Designing a nanobody against a bacterial HMA domain

A helix lying beside the exposed edge of a β-sheet poses a mixed chemical problem. The strand offers backbone hydrogen bonds that demand precise geometry, while the surrounding surface mingles nonpolar side chains with amides and acids that are costly to bury without partners. A nanobody faced such a site on this target, a bacterial HMA domain-containing protein.

Target sequence: MATTHYKTNLKCNGCIAAVMPSLDAIEGLTAWEVDLASPEKELTAEINSEEVSEKIITAFSEAGYEASRK

Starting nanobody sequence: EVQLVESGGGVVQPGGSLRLSCAASGFDISRNSMYWYRQAAGIERELIARIDTDDDTYYVDSVKGRFTISRDNSENTMYLQMNSLRAEDTGLYYCAATVLNEETLTVRNYWGQGTLVTVSS

All structures and binding effects described here were computed, and none was measured. Residues are numbered sequentially along each chain, without an antibody numbering scheme.

In the starting model, CDR3 made most of the contacts. The binder's L105 and V107 formed backbone hydrogen bonds with the target's L36 and V34, respectively, while binder T106 and R108 lay against target E33. Binder Y35, T98 and N109 gathered around M20 on the target's helix, and framework residues L47 and W111 met target P21 and D24, respectively. Each round made an edit to the template, meaning the best design up to that point, and was judged against it.

1. N109Y, in CDR3, gave a poorer predicted binder. The asparagine had rested against the target's M20 and W32 and formed hydrogen bonds with D24 and W32. With tyrosine, the model could not place the nanobody reliably, so the new contacts were unknown. A large ring may not have fitted where a compact amide had been.

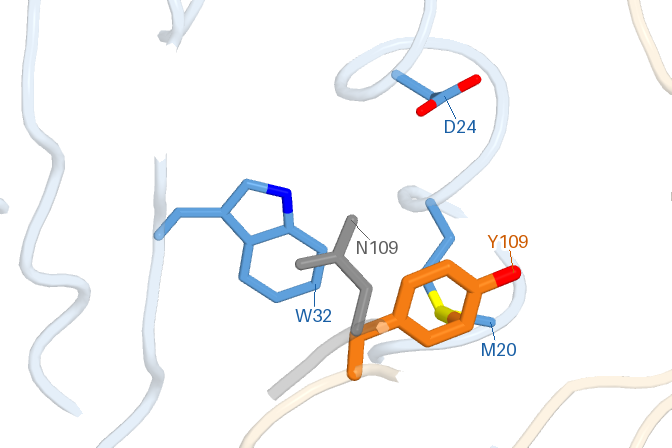
The N109Y edit, with the old side chain in gray, the new one in orange and target residues M20, D24 and W32 in blue. Here and below, any dashes link polar atoms that lie close in one sampled model; the text follows the consensus of the predictions, so the two can differ.

2. E103A left predicted binding about the same. Neither the glutamate nor the alanine at this CDR3 position kept up any contact with the target, which probably explains why removing a charge mattered so little. The edit was not kept.

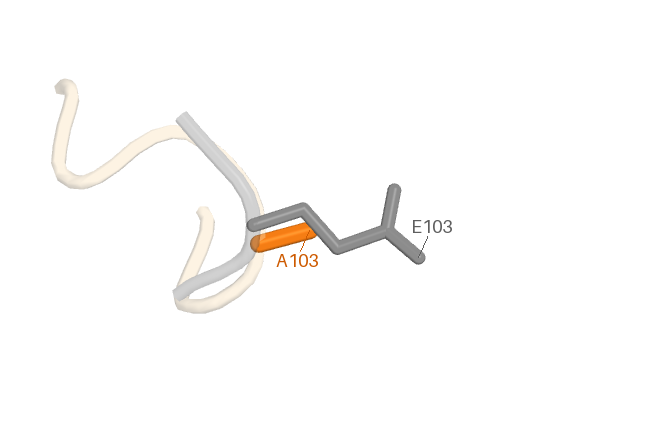
The E103A edit, with no target residue near enough to be drawn.

3. With T98S, also in CDR3, the design was about as likely to bind as the template, by the model. Serine, which lacks threonine's methyl group, stayed against the target's M20 and W32 and added a hydrogen bond to D24. Binder V107 also reached target W32. These extra contacts brought no clear benefit, and the template kept its threonine.

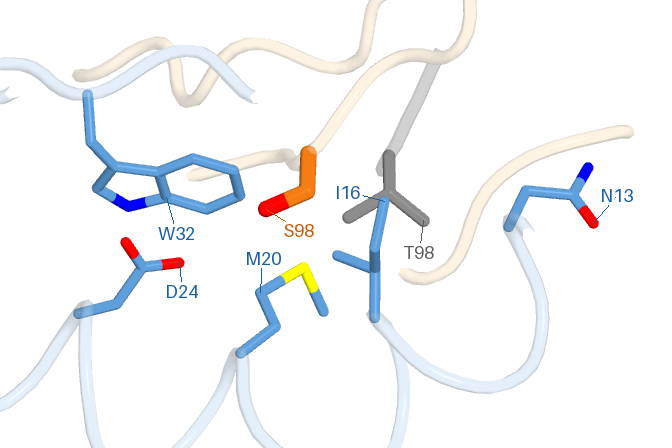
The T98S edit among target residues N13, I16, M20, D24 and W32.

4. The T106Y variant was predicted to bind worse. In the template, this CDR3 threonine lay across E33 and D35 on the target's strand and formed a hydrogen bond with E33. The variant had no dependable bound structure. Threonine suits extended backbones, and replacing it with a bulky ring may have disturbed the pairing along the strand.

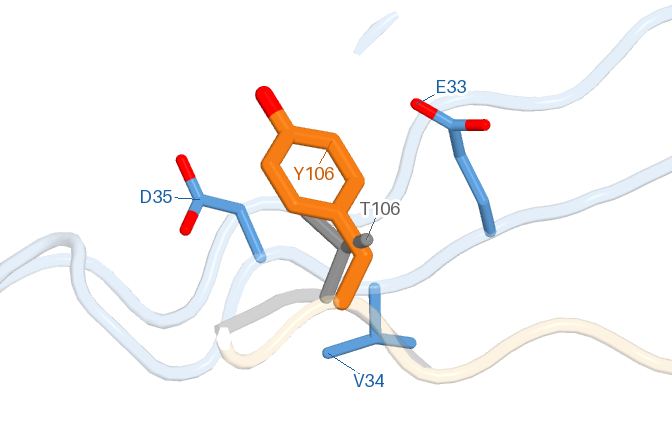
The T106Y edit beside target residues E33, V34 and D35.

5. N109F made the design less likely to bind, by the model. Phenylalanine might seem a natural partner for the target's M20 and W32, but its side chain cannot form hydrogen bonds as asparagine's can, and the position of the nanobody became uncertain. As with tyrosine, the ring may have needed too much room.

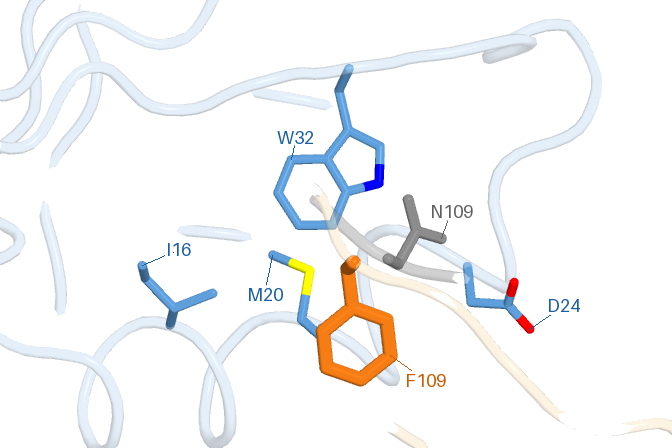
The N109F edit with target residues I16, M20, D24 and W32.

6. The design carrying A96W was expected to be a weaker binder. The alanine, at the base of CDR3, had only grazed the target's M20, and no trustworthy arrangement emerged with tryptophan. A light contact need not signal an empty pocket, and the indole probably had too little space.

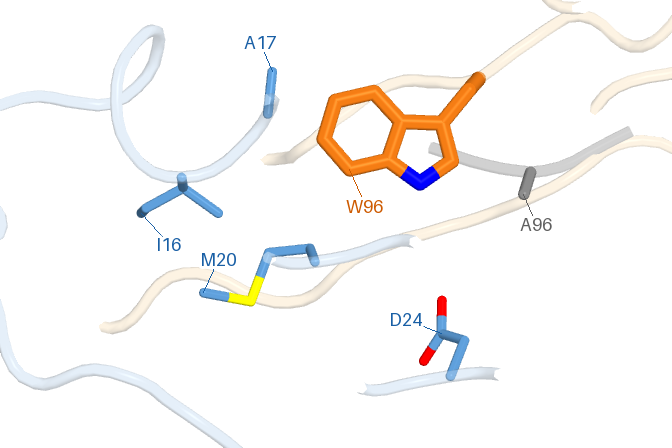
The A96W edit near target residues I16, A17, M20 and D24.

7. N109L produced a design predicted to bind worse. Leucine is close to asparagine in shape, but somewhat larger and without the polar group that suited the target's D24 and W32. The complex could not be modelled with confidence. The trouble at this position therefore seemed to extend beyond aromatic rings to nonpolar bulk more generally.

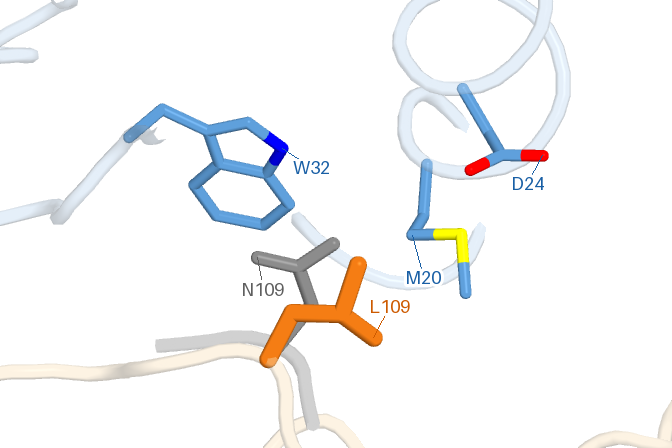
The N109L edit facing target residues M20, D24 and W32.

8. N32R, in the binder's CDR1, yielded a poorer predicted binder. The asparagine had just brushed the target's N13, and the long, positively charged arginine left the binding geometry unresolved. So faint an original contact did not explain the result. The starting design remained the template.

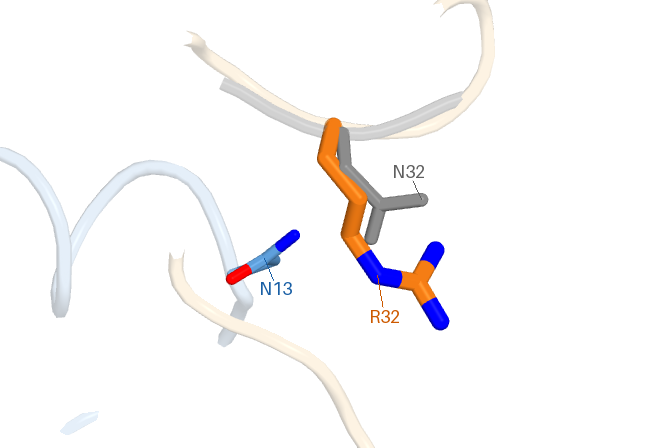
The N32R edit laid onto the earlier design's pose, with target residue N13.

9. After T106W, the nanobody was less likely to bind, by the model. The edit removed the threonine that had bonded to the target's E33 and leaned on D35, and no reliable new contacts could be assigned. Together with round 4, this suggested that large, rigid rings were a poor fit along this strand.

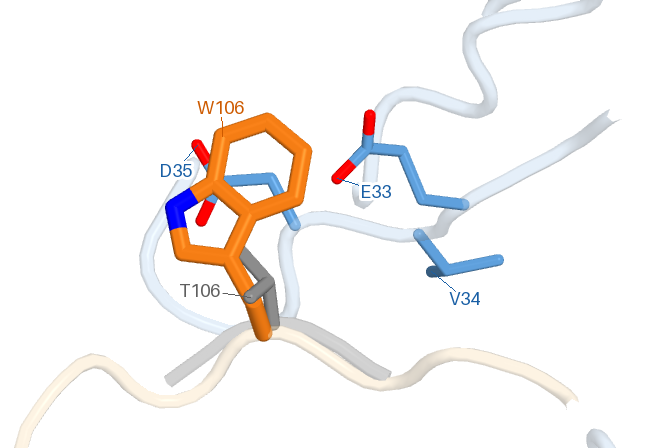
The T106W edit alongside target residues E33, V34 and D35.

10. The N109G variant was predicted to bind far better. Glycine gave up the hydrogen bonds to the target's D24 and W32 and only skimmed M20 and W32, but the interface rearranged elsewhere. Binder Y35 and Y37 gained hydrogen bonds to the backbone of target N13 and A17, respectively, and binder T98 settled against N13. Meanwhile, Y35 and T98 left target M20, and binder L47 left target P21. Removing the side chain, or freeing the backbone, apparently let the nanobody sit differently on the helix, a reading consistent with the results for the larger residues tried here. This design became the template.

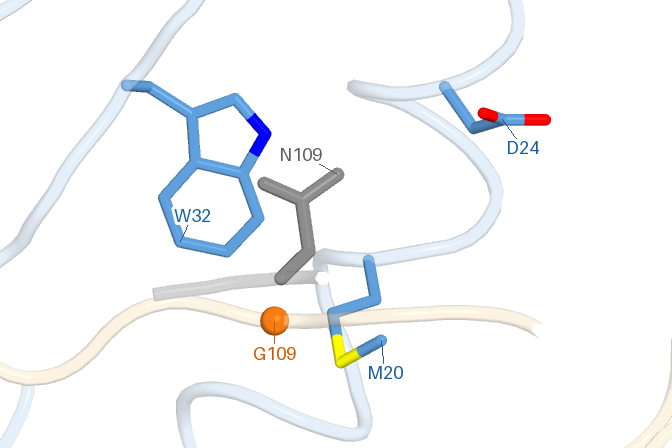
The N109G edit with target residues M20, D24 and W32.

11. S33D, in the binder's CDR1, made a better predicted binder. Serine and aspartate both made only glancing contact with the target's N13, so the contacts did not account for the gain. A carboxylate can interact favorably with a nearby amide, but no such hydrogen bond appeared. The edit was carried forward alongside N109G.

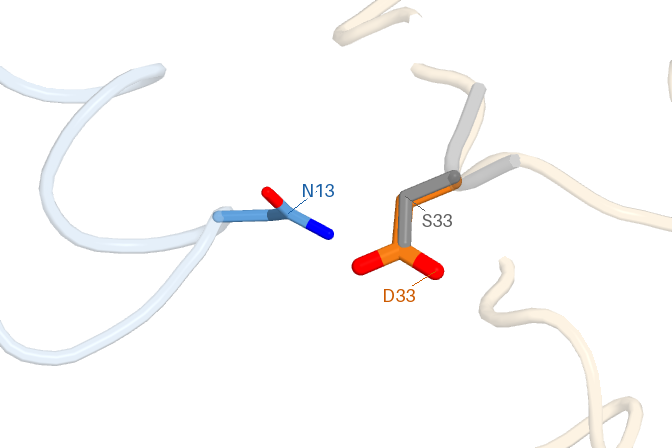
The S33D edit next to target residue N13.

12. With L105F, in CDR3, the design was expected to be a much weaker binder. In the current template, the leucine had only slight contact with the target's V34 and D35. Phenylalanine pressed against target L36 and A37 and restored the backbone hydrogen bond with L36, and binder V107 also reached L36. However, binder T106 lost its hydrogen bond to target E33. The ring may have pulled the loop into a less favorable position despite the added contacts, and leucine stayed.

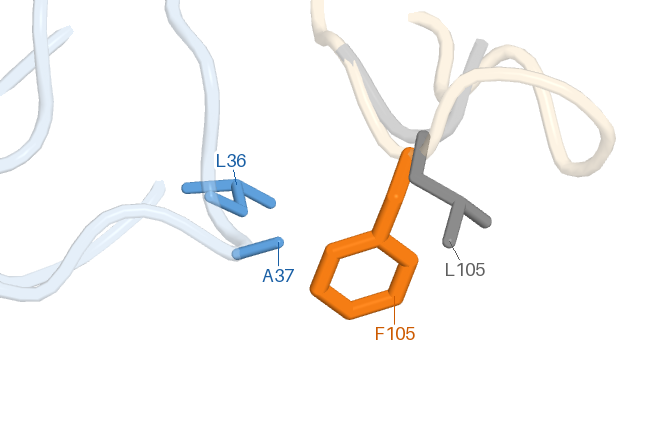
The L105F edit beside target residues L36 and A37.

13. V107K left the nanobody far less likely to bind, by the model. This CDR3 valine had rested on the target's I16 while its backbone paired with V34. Lysine preserved both interactions and reached target N13, forming a hydrogen bond with it. Elsewhere, binder Y37 met target A17 and binder R45 formed a salt bridge with target D24, but binder T98 lost contact with N13. Placing a charge beside nonpolar I16, and perhaps displacing T98, plausibly cost more than the new bonds returned.

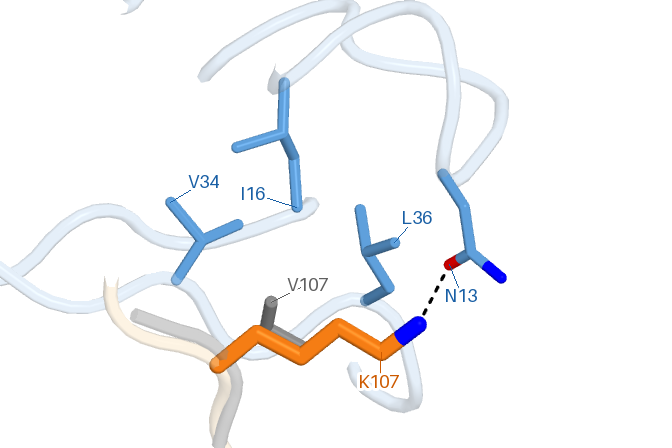
The V107K edit among target residues N13, I16, V34 and L36.

14. T98L resulted in a much poorer predicted binder. The threonine now sat against the target's N13 and I16, and leucine extended that contact to A17. At the same time, binder Y35 lost its hydrogen bond to the backbone of N13. The larger side chain may have wedged the helix away from Y35. The smaller serine had been tolerated, although that was before the interface rearranged.

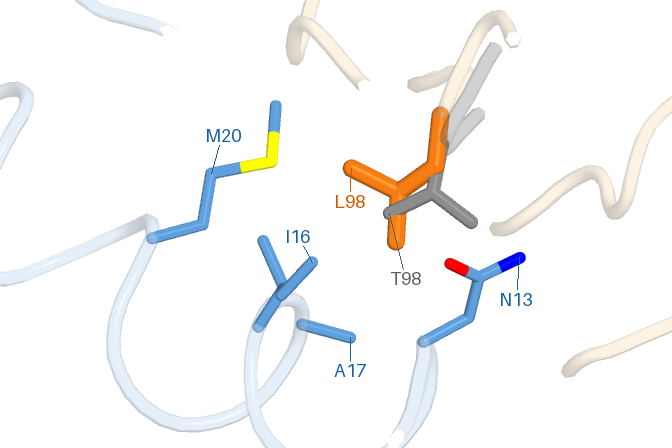
The T98L edit with target residues N13, I16, A17 and M20.

15. The T106M design was expected to be a stronger binder. Methionine lay across the target's E33, V34 and D35, as threonine had, but without the hydrogen bond to E33. Its flexible chain may have followed the nonpolar parts of the strand in a way that rigid rings could not, though those were tried on an earlier template. The result also suggested that losing this hydrogen bond was not enough to explain round 12. T106M joined the template.

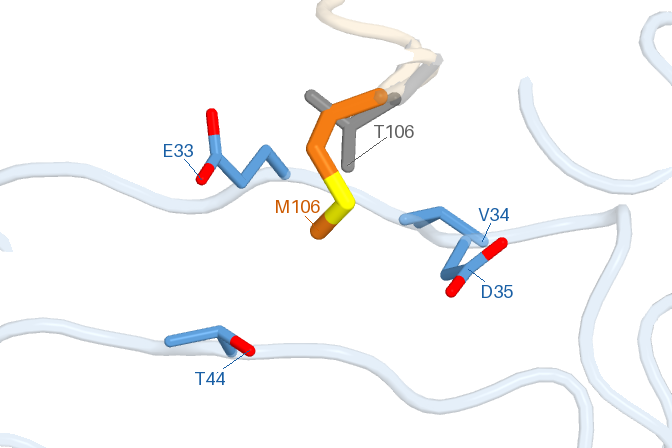
The T106M edit with target residues E33, V34, D35 and T44.

16. With V107L, the nanobody was predicted to bind worse. Leucine retained the backbone pairing with the target's V34 and the contact with I16, and it also touched N13 and L36. No lost contact explained the outcome. Since both leucine and lysine reach farther than valine, the position seemed to suit a short, β-branched side chain, and valine was retained.

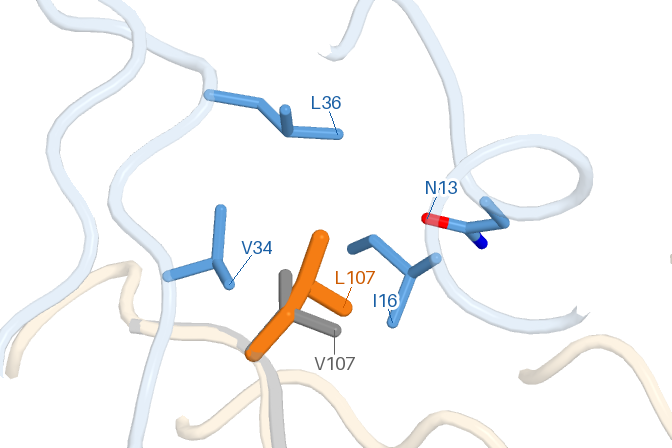
The V107L edit near target residues N13, I16, V34 and L36.

17. D33N made the design far less likely to bind, by the model. By this stage the binder's aspartate sat against the target's N13, whereas asparagine scarcely reached it. Binder R45 traded its contact with target P21 for a salt bridge with D24, and binder W111 lost its hydrogen bond to D24. Binder T98 gained a hydrogen bond to target N13, and binder V107 touched target L36. Aspartate and asparagine are nearly the same shape, and neutral serine had also fared worse than aspartate, so the negative charge probably mattered. The template was unchanged.

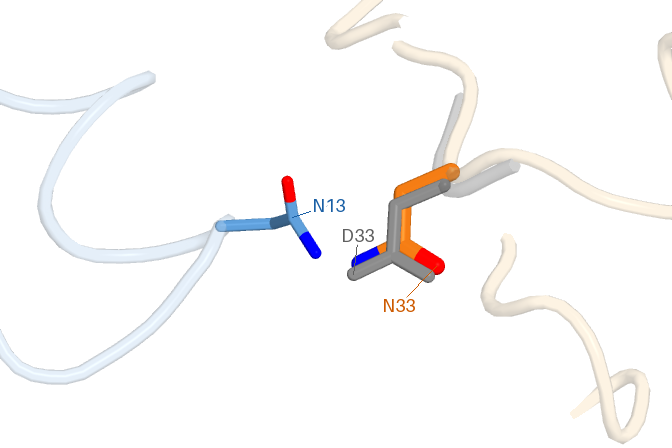
The D33N edit beside target residue N13.

The best design overall was the one from round 15, which carried S33D, T106M and N109G. It was predicted to bind far better than the starting nanobody, and its interface was modelled with confidence.

Final nanobody sequence: EVQLVESGGGVVQPGGSLRLSCAASGFDISRNDMYWYRQAAGIERELIARIDTDDDTYYVDSVKGRFTISRDNSENTMYLQMNSLRAEDTGLYYCAATVLNEETLMVRGYWGQGTLVTVSS

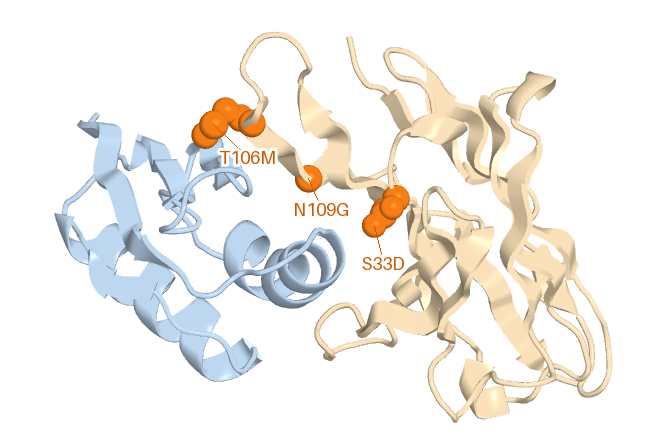
The whole final complex, with the target in pale blue, the binder in pale orange and the side chains that differ from the start as orange spheres.

The predictions favored a binder that engaged the target's helix and strand edge together. Along the helix, binder Y35 and Y37 formed hydrogen bonds to the backbone of target N13 and A17, while binder D33 met N13 and T98 lay against N13 and I16. Framework residues E44, R45 and W111 surrounded target P21, with hydrogen bonds from E44 to target S22 and from W111 to target D24. Along the strand, binder V107 paired with the backbone of target V34, M106 covered target E33 through D35, and R108 formed a salt bridge with E33. The tyrosines, these framework residues and R108 were never edited, so their roles rested on modelled contacts alone.

Among the edits tried, the predictions favored glycine at binder position 109, a negative charge at 33, a small side chain at 98, flexible methionine at 106 and compact valine at 107. They disfavored aromatic rings at 96, 105, 106 and 109, leucine at 98, 107 and 109, and positive charges at 32 and 107. Added contacts were an unreliable guide at this site, where the largest predicted gain came from removing a side chain.